Substitutions in a nanobody designed against a staphylococcal N-acetyltransferase

The target is an N-acetyltransferase from Staphylococcus, or possibly one domain of it. The site spans a helical face, the adjoining strands and the C-terminal loop. Structures and outcomes alike are computed rather than measured, so every statement about binding is a prediction based on a modelled interface.

Target sequence: MPLTVQAGRNKFYIGEDETSPQAEITYTFVEEDTIDVTHTFVDPSLRGSGVAKQLFNAVIEKAQNEQLQIIPSCSYVRVQFERDASLQHLLKSSL

Starting nanobody: QVQLQESGGGLVQAGGSLRLSCAASGYTDSIWATGWYRQAPGKEREFVAAIFKSGNPQYADSVKGRFTISRDNAKNTVYLQMNSLKPEDTAVYYCAALTVGPGKVRDYWGQGTQVTVSS

Residues are numbered sequentially along each chain, not by an antibody scheme. All substitutions are in the nanobody, and each mutant is compared with its parent, the best design up to that point.

Mutant 1. Alanine 33 in CDR1, which has no stable target contact, is changed to tyrosine, and valine 105 in CDR3, which rests against target Ile71 and Lys92, to leucine. The pair is predicted to strengthen binding and is carried forward. Tyr33 and nanobody Asp107 now reach target Leu95, while Leu105 adds target Pro72 and Leu91. Both larger side chains probably bury more nonpolar surface, though their contributions cannot be separated.

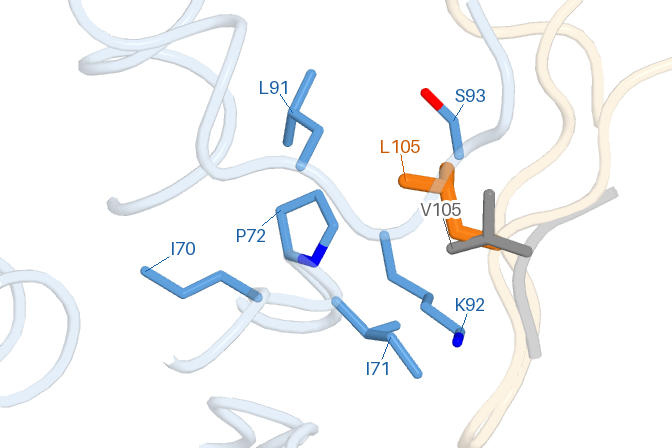
Valine 105 (gray) to leucine (orange), with target residues including Ile71, Pro72, Leu91 and Lys92 in blue. In every panel, a dashed line is a polar contact in that particular model; the discussion ignores those that don't recur across predictions.

Mutant 2. Tyrosine 33, lying against target Leu95, returns to alanine. Glutamine 58 in CDR2, which contacts target Ala85 and hydrogen-bonds to Gln88, changes to isoleucine. The mutant scores below the parent. Ile58 touches both helical residues but cannot form the hydrogen bond, and nanobody positions 33 and 107 lose target Leu95. Either loss could be responsible.

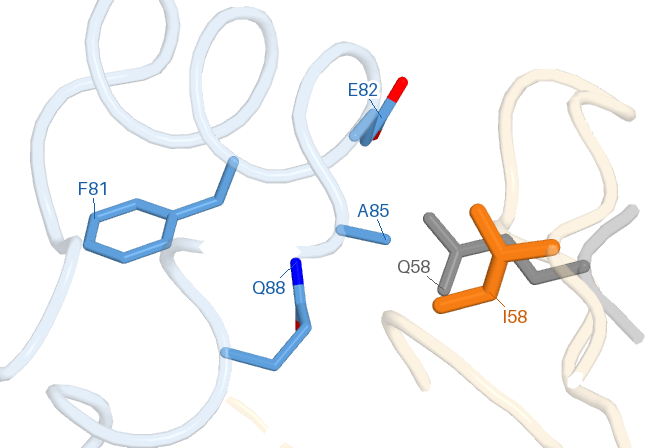
Glutamine 58 to isoleucine, with target Phe81, Glu82, Ala85 and Gln88.

Mutant 3. Phenylalanine 52 in CDR2, packed against target Glu82, is changed to arginine. This is predicted to destabilize the complex greatly. Although arginine could in principle pair with glutamate, the model finds no reliable binding arrangement. The flat ring may supply packing that a flexible, charged chain cannot.

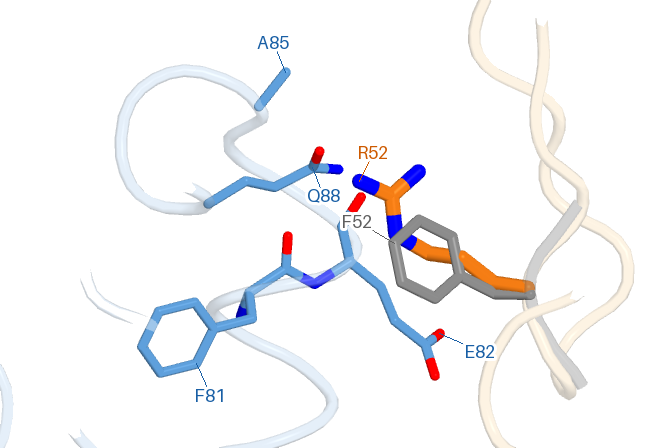
Phenylalanine 52 to arginine, overlaid on the parent's pose, with target Phe81, Glu82, Ala85 and Gln88.

Mutant 4. Tryptophan 32 in CDR1 is changed to phenylalanine, and valine 100 in CDR3 to isoleucine. Trp32 contacts target Pro72, Arg78, Phe81, Glu82 and Leu91 and hydrogen-bonds to Glu82, whereas Val100 only grazes target Pro72, Ser73 and Arg78. The modelled interaction gets much weaker, and the nanobody cannot be placed with confidence. Loss of tryptophan is the likelier cause, since phenylalanine is smaller and lacks the ring NH, but neither substitution is tested alone.

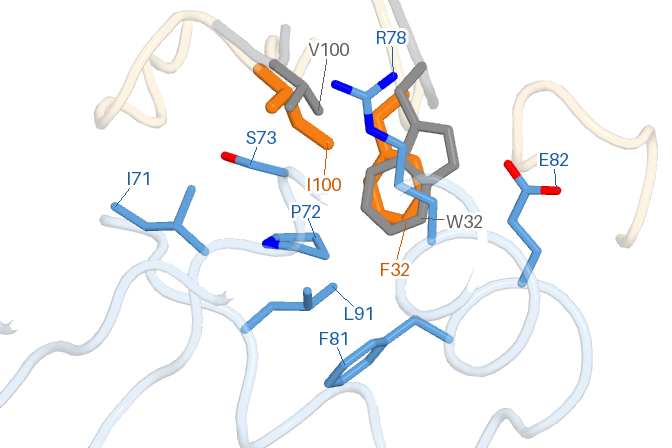
Tryptophan 32 to phenylalanine and valine 100 to isoleucine, with target Pro72, Arg78, Phe81, Glu82 and Leu91.

Mutant 5. Serine 54 in CDR2, hydrogen-bonded to target Glu82, changes to asparagine, and leucine 98 in CDR3, against target Ser93 and Leu95, to isoleucine. The result scores far below the parent. With no dependable pose, contacts offer no explanation. Branching nearer the backbone at position 98 may fit poorly against the target's C-terminal loop.

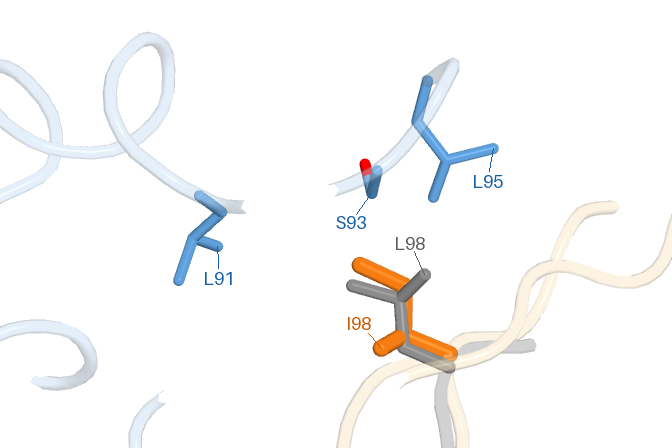
Leucine 98 to isoleucine, with target Leu91, Ser93 and Leu95.

Mutant 6. Alanine 96, at the base of CDR3 and in marginal contact with target Leu95, is changed to methionine. The substitution is predicted to weaken binding sharply. The binding geometry becomes uncertain, perhaps because there is no room here for a long side chain.

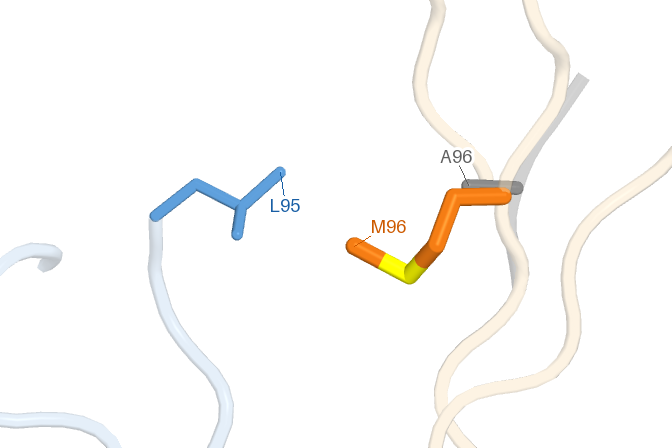
Alanine 96 to methionine, with target Leu95.

Mutant 7. In CDR3, lysine 104 is changed to tyrosine and aspartate 107 to serine. Lys104 brushes target Ile71, while Asp107 hydrogen-bonds to target Ser94 and contacts Leu95. Together the substitutions are predicted to stabilize the complex greatly, and the mutant becomes the parent. Both new residues keep the old contacts. Elsewhere, nanobody Val100 settles against target Pro72 and nanobody Tyr37 loses target Leu95. These small shifts do not explain so large a gain.

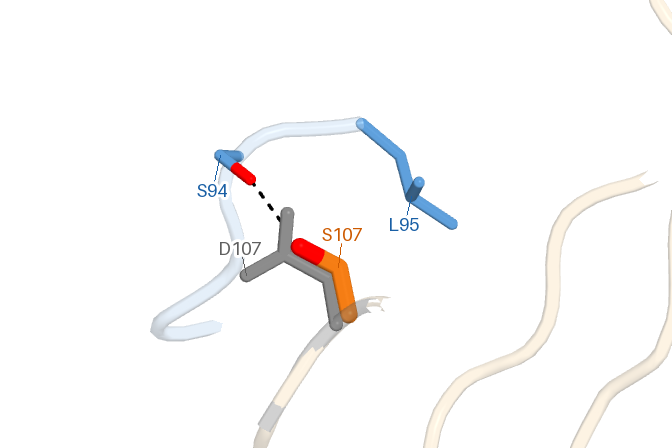
Aspartate 107 to serine, with target Ser94 and Leu95.

Mutant 8. Leucine 98, against target Ser93 and Leu95, changes to valine. Leucine 105, spanning target Ile71, Pro72 and Leu91 through Ser93, changes to isoleucine. The modelled interaction becomes far weaker. Val98 makes no lasting contact, probably because it is too short. Ile105 keeps most of the packing and forms a backbone hydrogen bond to target Ser93. However, the parent's backbone bonds from nanobody Gly101 and Gly103 to target Ser73 and Asp36 disappear, suggesting that CDR3 sits less well.

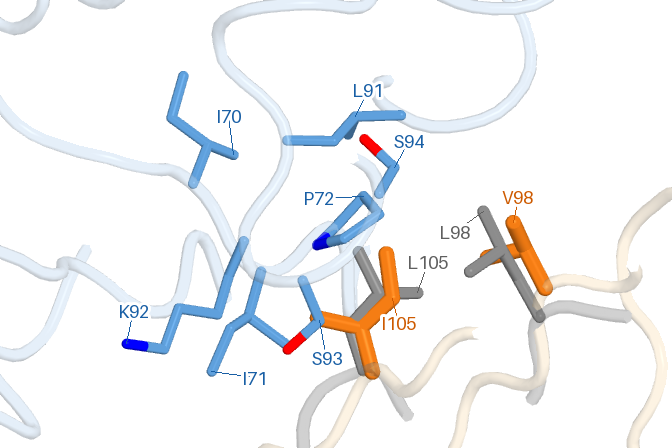
Leucine 105 to isoleucine and leucine 98 to valine, with target Ile71, Pro72 and Leu91 through Ser94.

Mutant 9. Serine 54, a hydrogen-bond partner of target Glu82, is changed to tyrosine. Predicted binding is essentially unchanged, and the parent is retained. Tyr54 only skims Glu82, and nanobody Gln58 and Gly103 each lose a hydrogen bond, while nanobody Phe52 gains contact with target Gln88. Either the new packing compensates or those bonds contribute little.

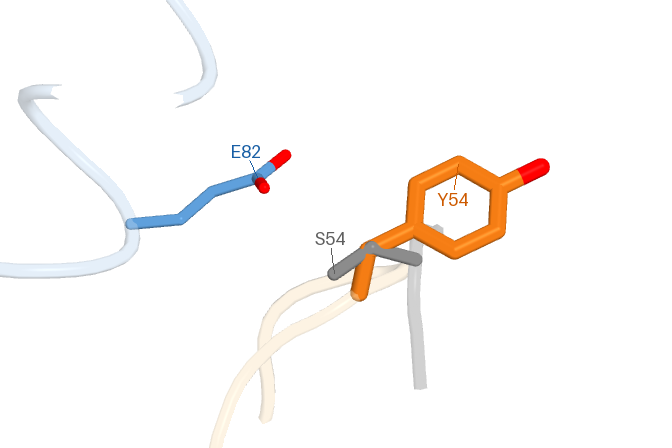
Serine 54 to tyrosine, with target Glu82.

Mutant 10. Valine 100, resting on target Pro72, is changed to alanine. The mutant scores about level with the parent and is not kept. Ala100 lightly touches target Arg78, nanobody Gly103 loses its bond to target Asp36, and nanobody Leu105 loses target Ile71. The valine's packing appears dispensable.

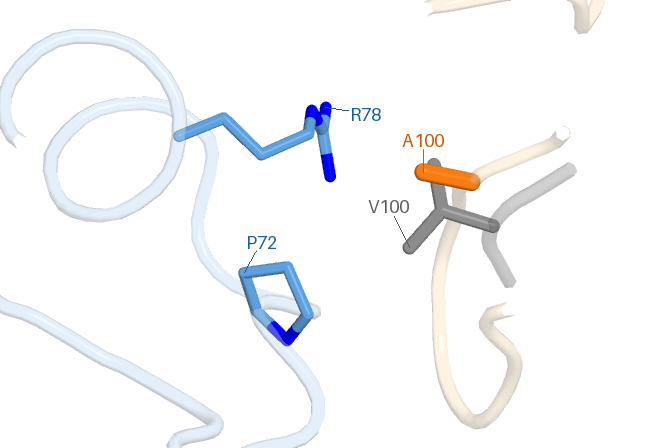
Valine 100 to alanine, with target Pro72 and Arg78.

Mutant 11. Valine 100, on target Pro72, changes to glycine, and leucine 105, bridging the target's strand and C-terminal loop, to threonine. This combination is predicted to weaken binding greatly. The nanobody shifts, with the Gly100 backbone hydrogen-bonding to target Arg78 and Thr105 to target Ser73. Thr105 packs only against target Ile71 and, despite new contacts elsewhere, nanobody Trp32 loses target Phe81 and Glu82. Since alanine is tolerated at position 100, the small, polar threonine is the likelier cause, although glycine may also loosen the loop.

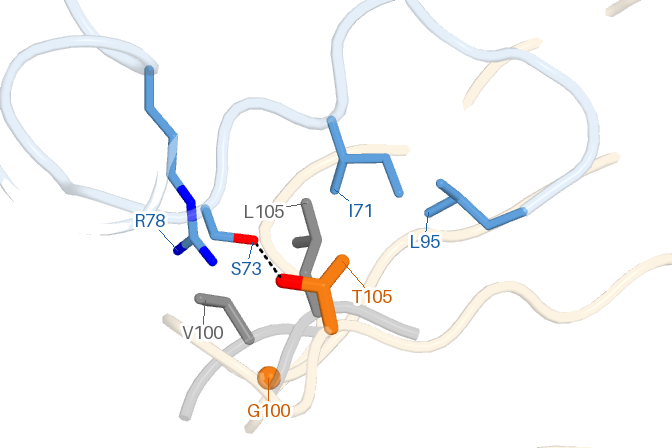
Leucine 105 to threonine and valine 100 to glycine, with the parent overlaid on the mutant's pose, near target Ile71, Ser73, Arg78 and Leu95.

Mutant 12. Leucine 105, in that same bridging position, is changed to phenylalanine, and serine 107, which bonds to target Ser94 and contacts Leu95, to asparagine. The mutant scores far below the parent. In a shifted pose, Phe105 retains only target Ile71 and Pro72, Asn107 just reaches target Ser93, and nanobody Tyr33 leaves target Leu95 for Gln88. The added bulk may push the nanobody off the C-terminal loop.

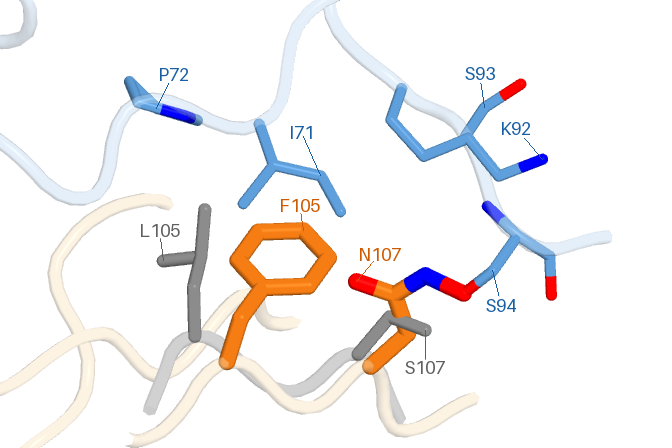
Leucine 105 to phenylalanine and serine 107 to asparagine, with the parent overlaid on the mutant's pose, near target Ile71, Pro72 and Lys92 through Ser94.

Mutant 13. Asparagine 56 in CDR2, in slight contact with target Glu82, changes to histidine, and leucine 98, against target Ser93 and Leu95, to tryptophan. A large destabilization of the complex is predicted. His56 remains peripheral, but nanobody Trp98, Ser107 and Trp109 all lose target Leu95, and nanobody Leu105 loses target Pro72. The bulky ring at position 98 plausibly disrupts its neighbours' packing.

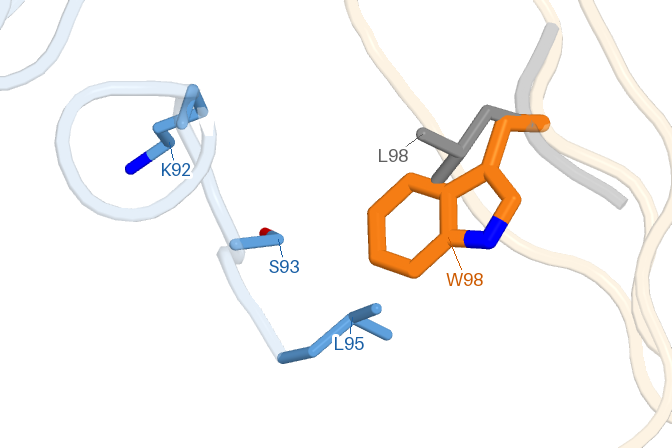
Leucine 98 to tryptophan, with target Lys92, Ser93 and Leu95.

Mutant 14. Phenylalanine 52, against target Glu82, is changed to proline. Glycine 103 in CDR3, whose backbone bonds to target Asp36, is changed to tyrosine. The modelled interaction gets much weaker. The nanobody adopts a different pose, in which Pro52 has no stable contact and Tyr103 grazes target Arg78. Proline removes the aromatic ring and may distort CDR2, though its effect is not isolated.

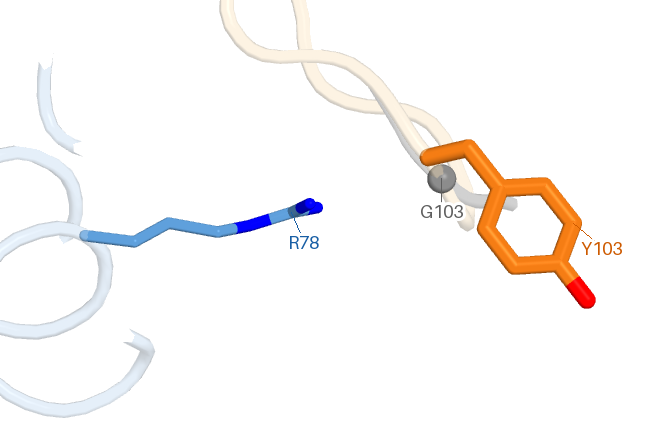
Glycine 103 to tyrosine, with the parent overlaid on the mutant's pose, near target Arg78.

Mutant 15. Glutamine 58, hydrogen-bonded to target Gln88 and the Glu82 backbone, changes to methionine, and glycine 103, bonded to target Asp36, again to tyrosine. The pair is predicted to weaken binding. Tyr103 keeps the backbone bond and adds target Val30, whereas Met58 trades hydrogen bonds for packing against target Ala85 and Gln88. As in mutant 2, a nonpolar residue may suit position 58 less well, but a cost from replacing glycine is not excluded.

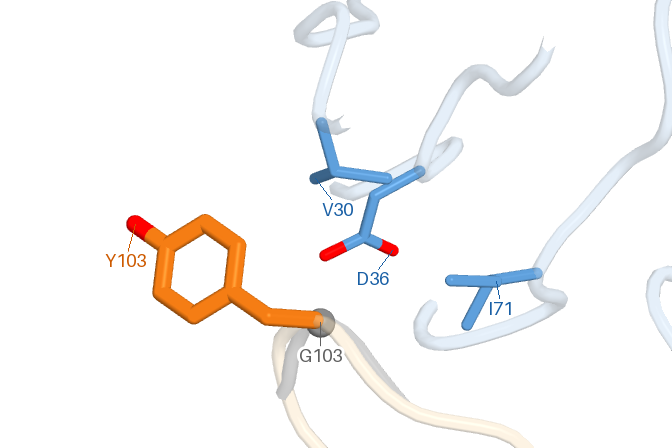
Glycine 103 to tyrosine, with target Val30, Asp36 and Ile71.

Mutant 16. Asparagine 56, at the fringe of target Glu82, is changed to isoleucine. The mutant scores above the parent and replaces it. Ile56 touches Glu82 just as lightly, and nanobody Gln58 loses its bond to that residue's backbone, so the contacts do not account for the gain.

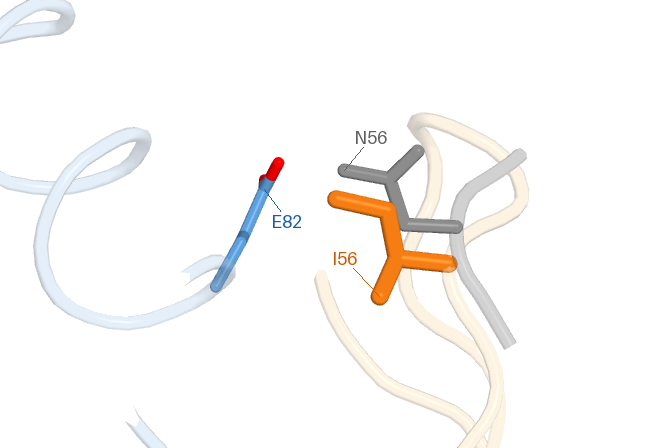
Asparagine 56 to isoleucine, with target Glu82.

Mutant 16 is the best design overall and scores far above the start, with a confidently modelled interface. It differs from the start by Tyr33, Ile56, Tyr104, Leu105 and Ser107.

Final nanobody: QVQLQESGGGLVQAGGSLRLSCAASGYTDSIWYTGWYRQAPGKEREFVAAIFKSGIPQYADSVKGRFTISRDNAKNTVYLQMNSLKPEDTAVYYCAALTVGPGYLRSYWGQGTQVTVSS

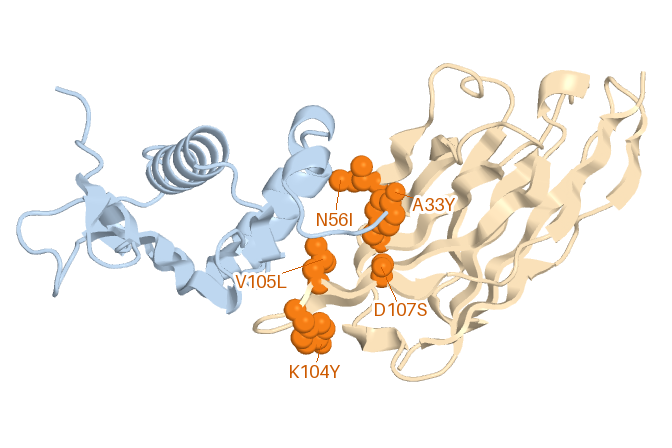
The final complex, with the target in pale blue, the nanobody in pale orange and side chains that differ from the start as orange spheres.

Against this target, the predictions favor aromatic residues on the helical face: nanobody Trp32, which packs broadly and hydrogen-bonds to target Glu82, and nanobody Phe52 against the same glutamate. On the strand and C-terminal loop they favor leucines at nanobody positions 98 and 105, although every alternative there comes with a second substitution. Target Leu95 is surrounded by nanobody Tyr33, Tyr37, Leu98, Trp109 and the small Ala96.

Elsewhere in the nanobody, the predictions favor Ile56 and the Tyr104 and Ser107 pair, for unclear reasons, and tentatively a polar glutamine at 58. Position 54 tolerates tyrosine and position 100 alanine. They argue against arginine at 52 and methionine at 96 and, less directly, against shrinking Trp32 or replacing either leucine with a beta-branched or aromatic residue.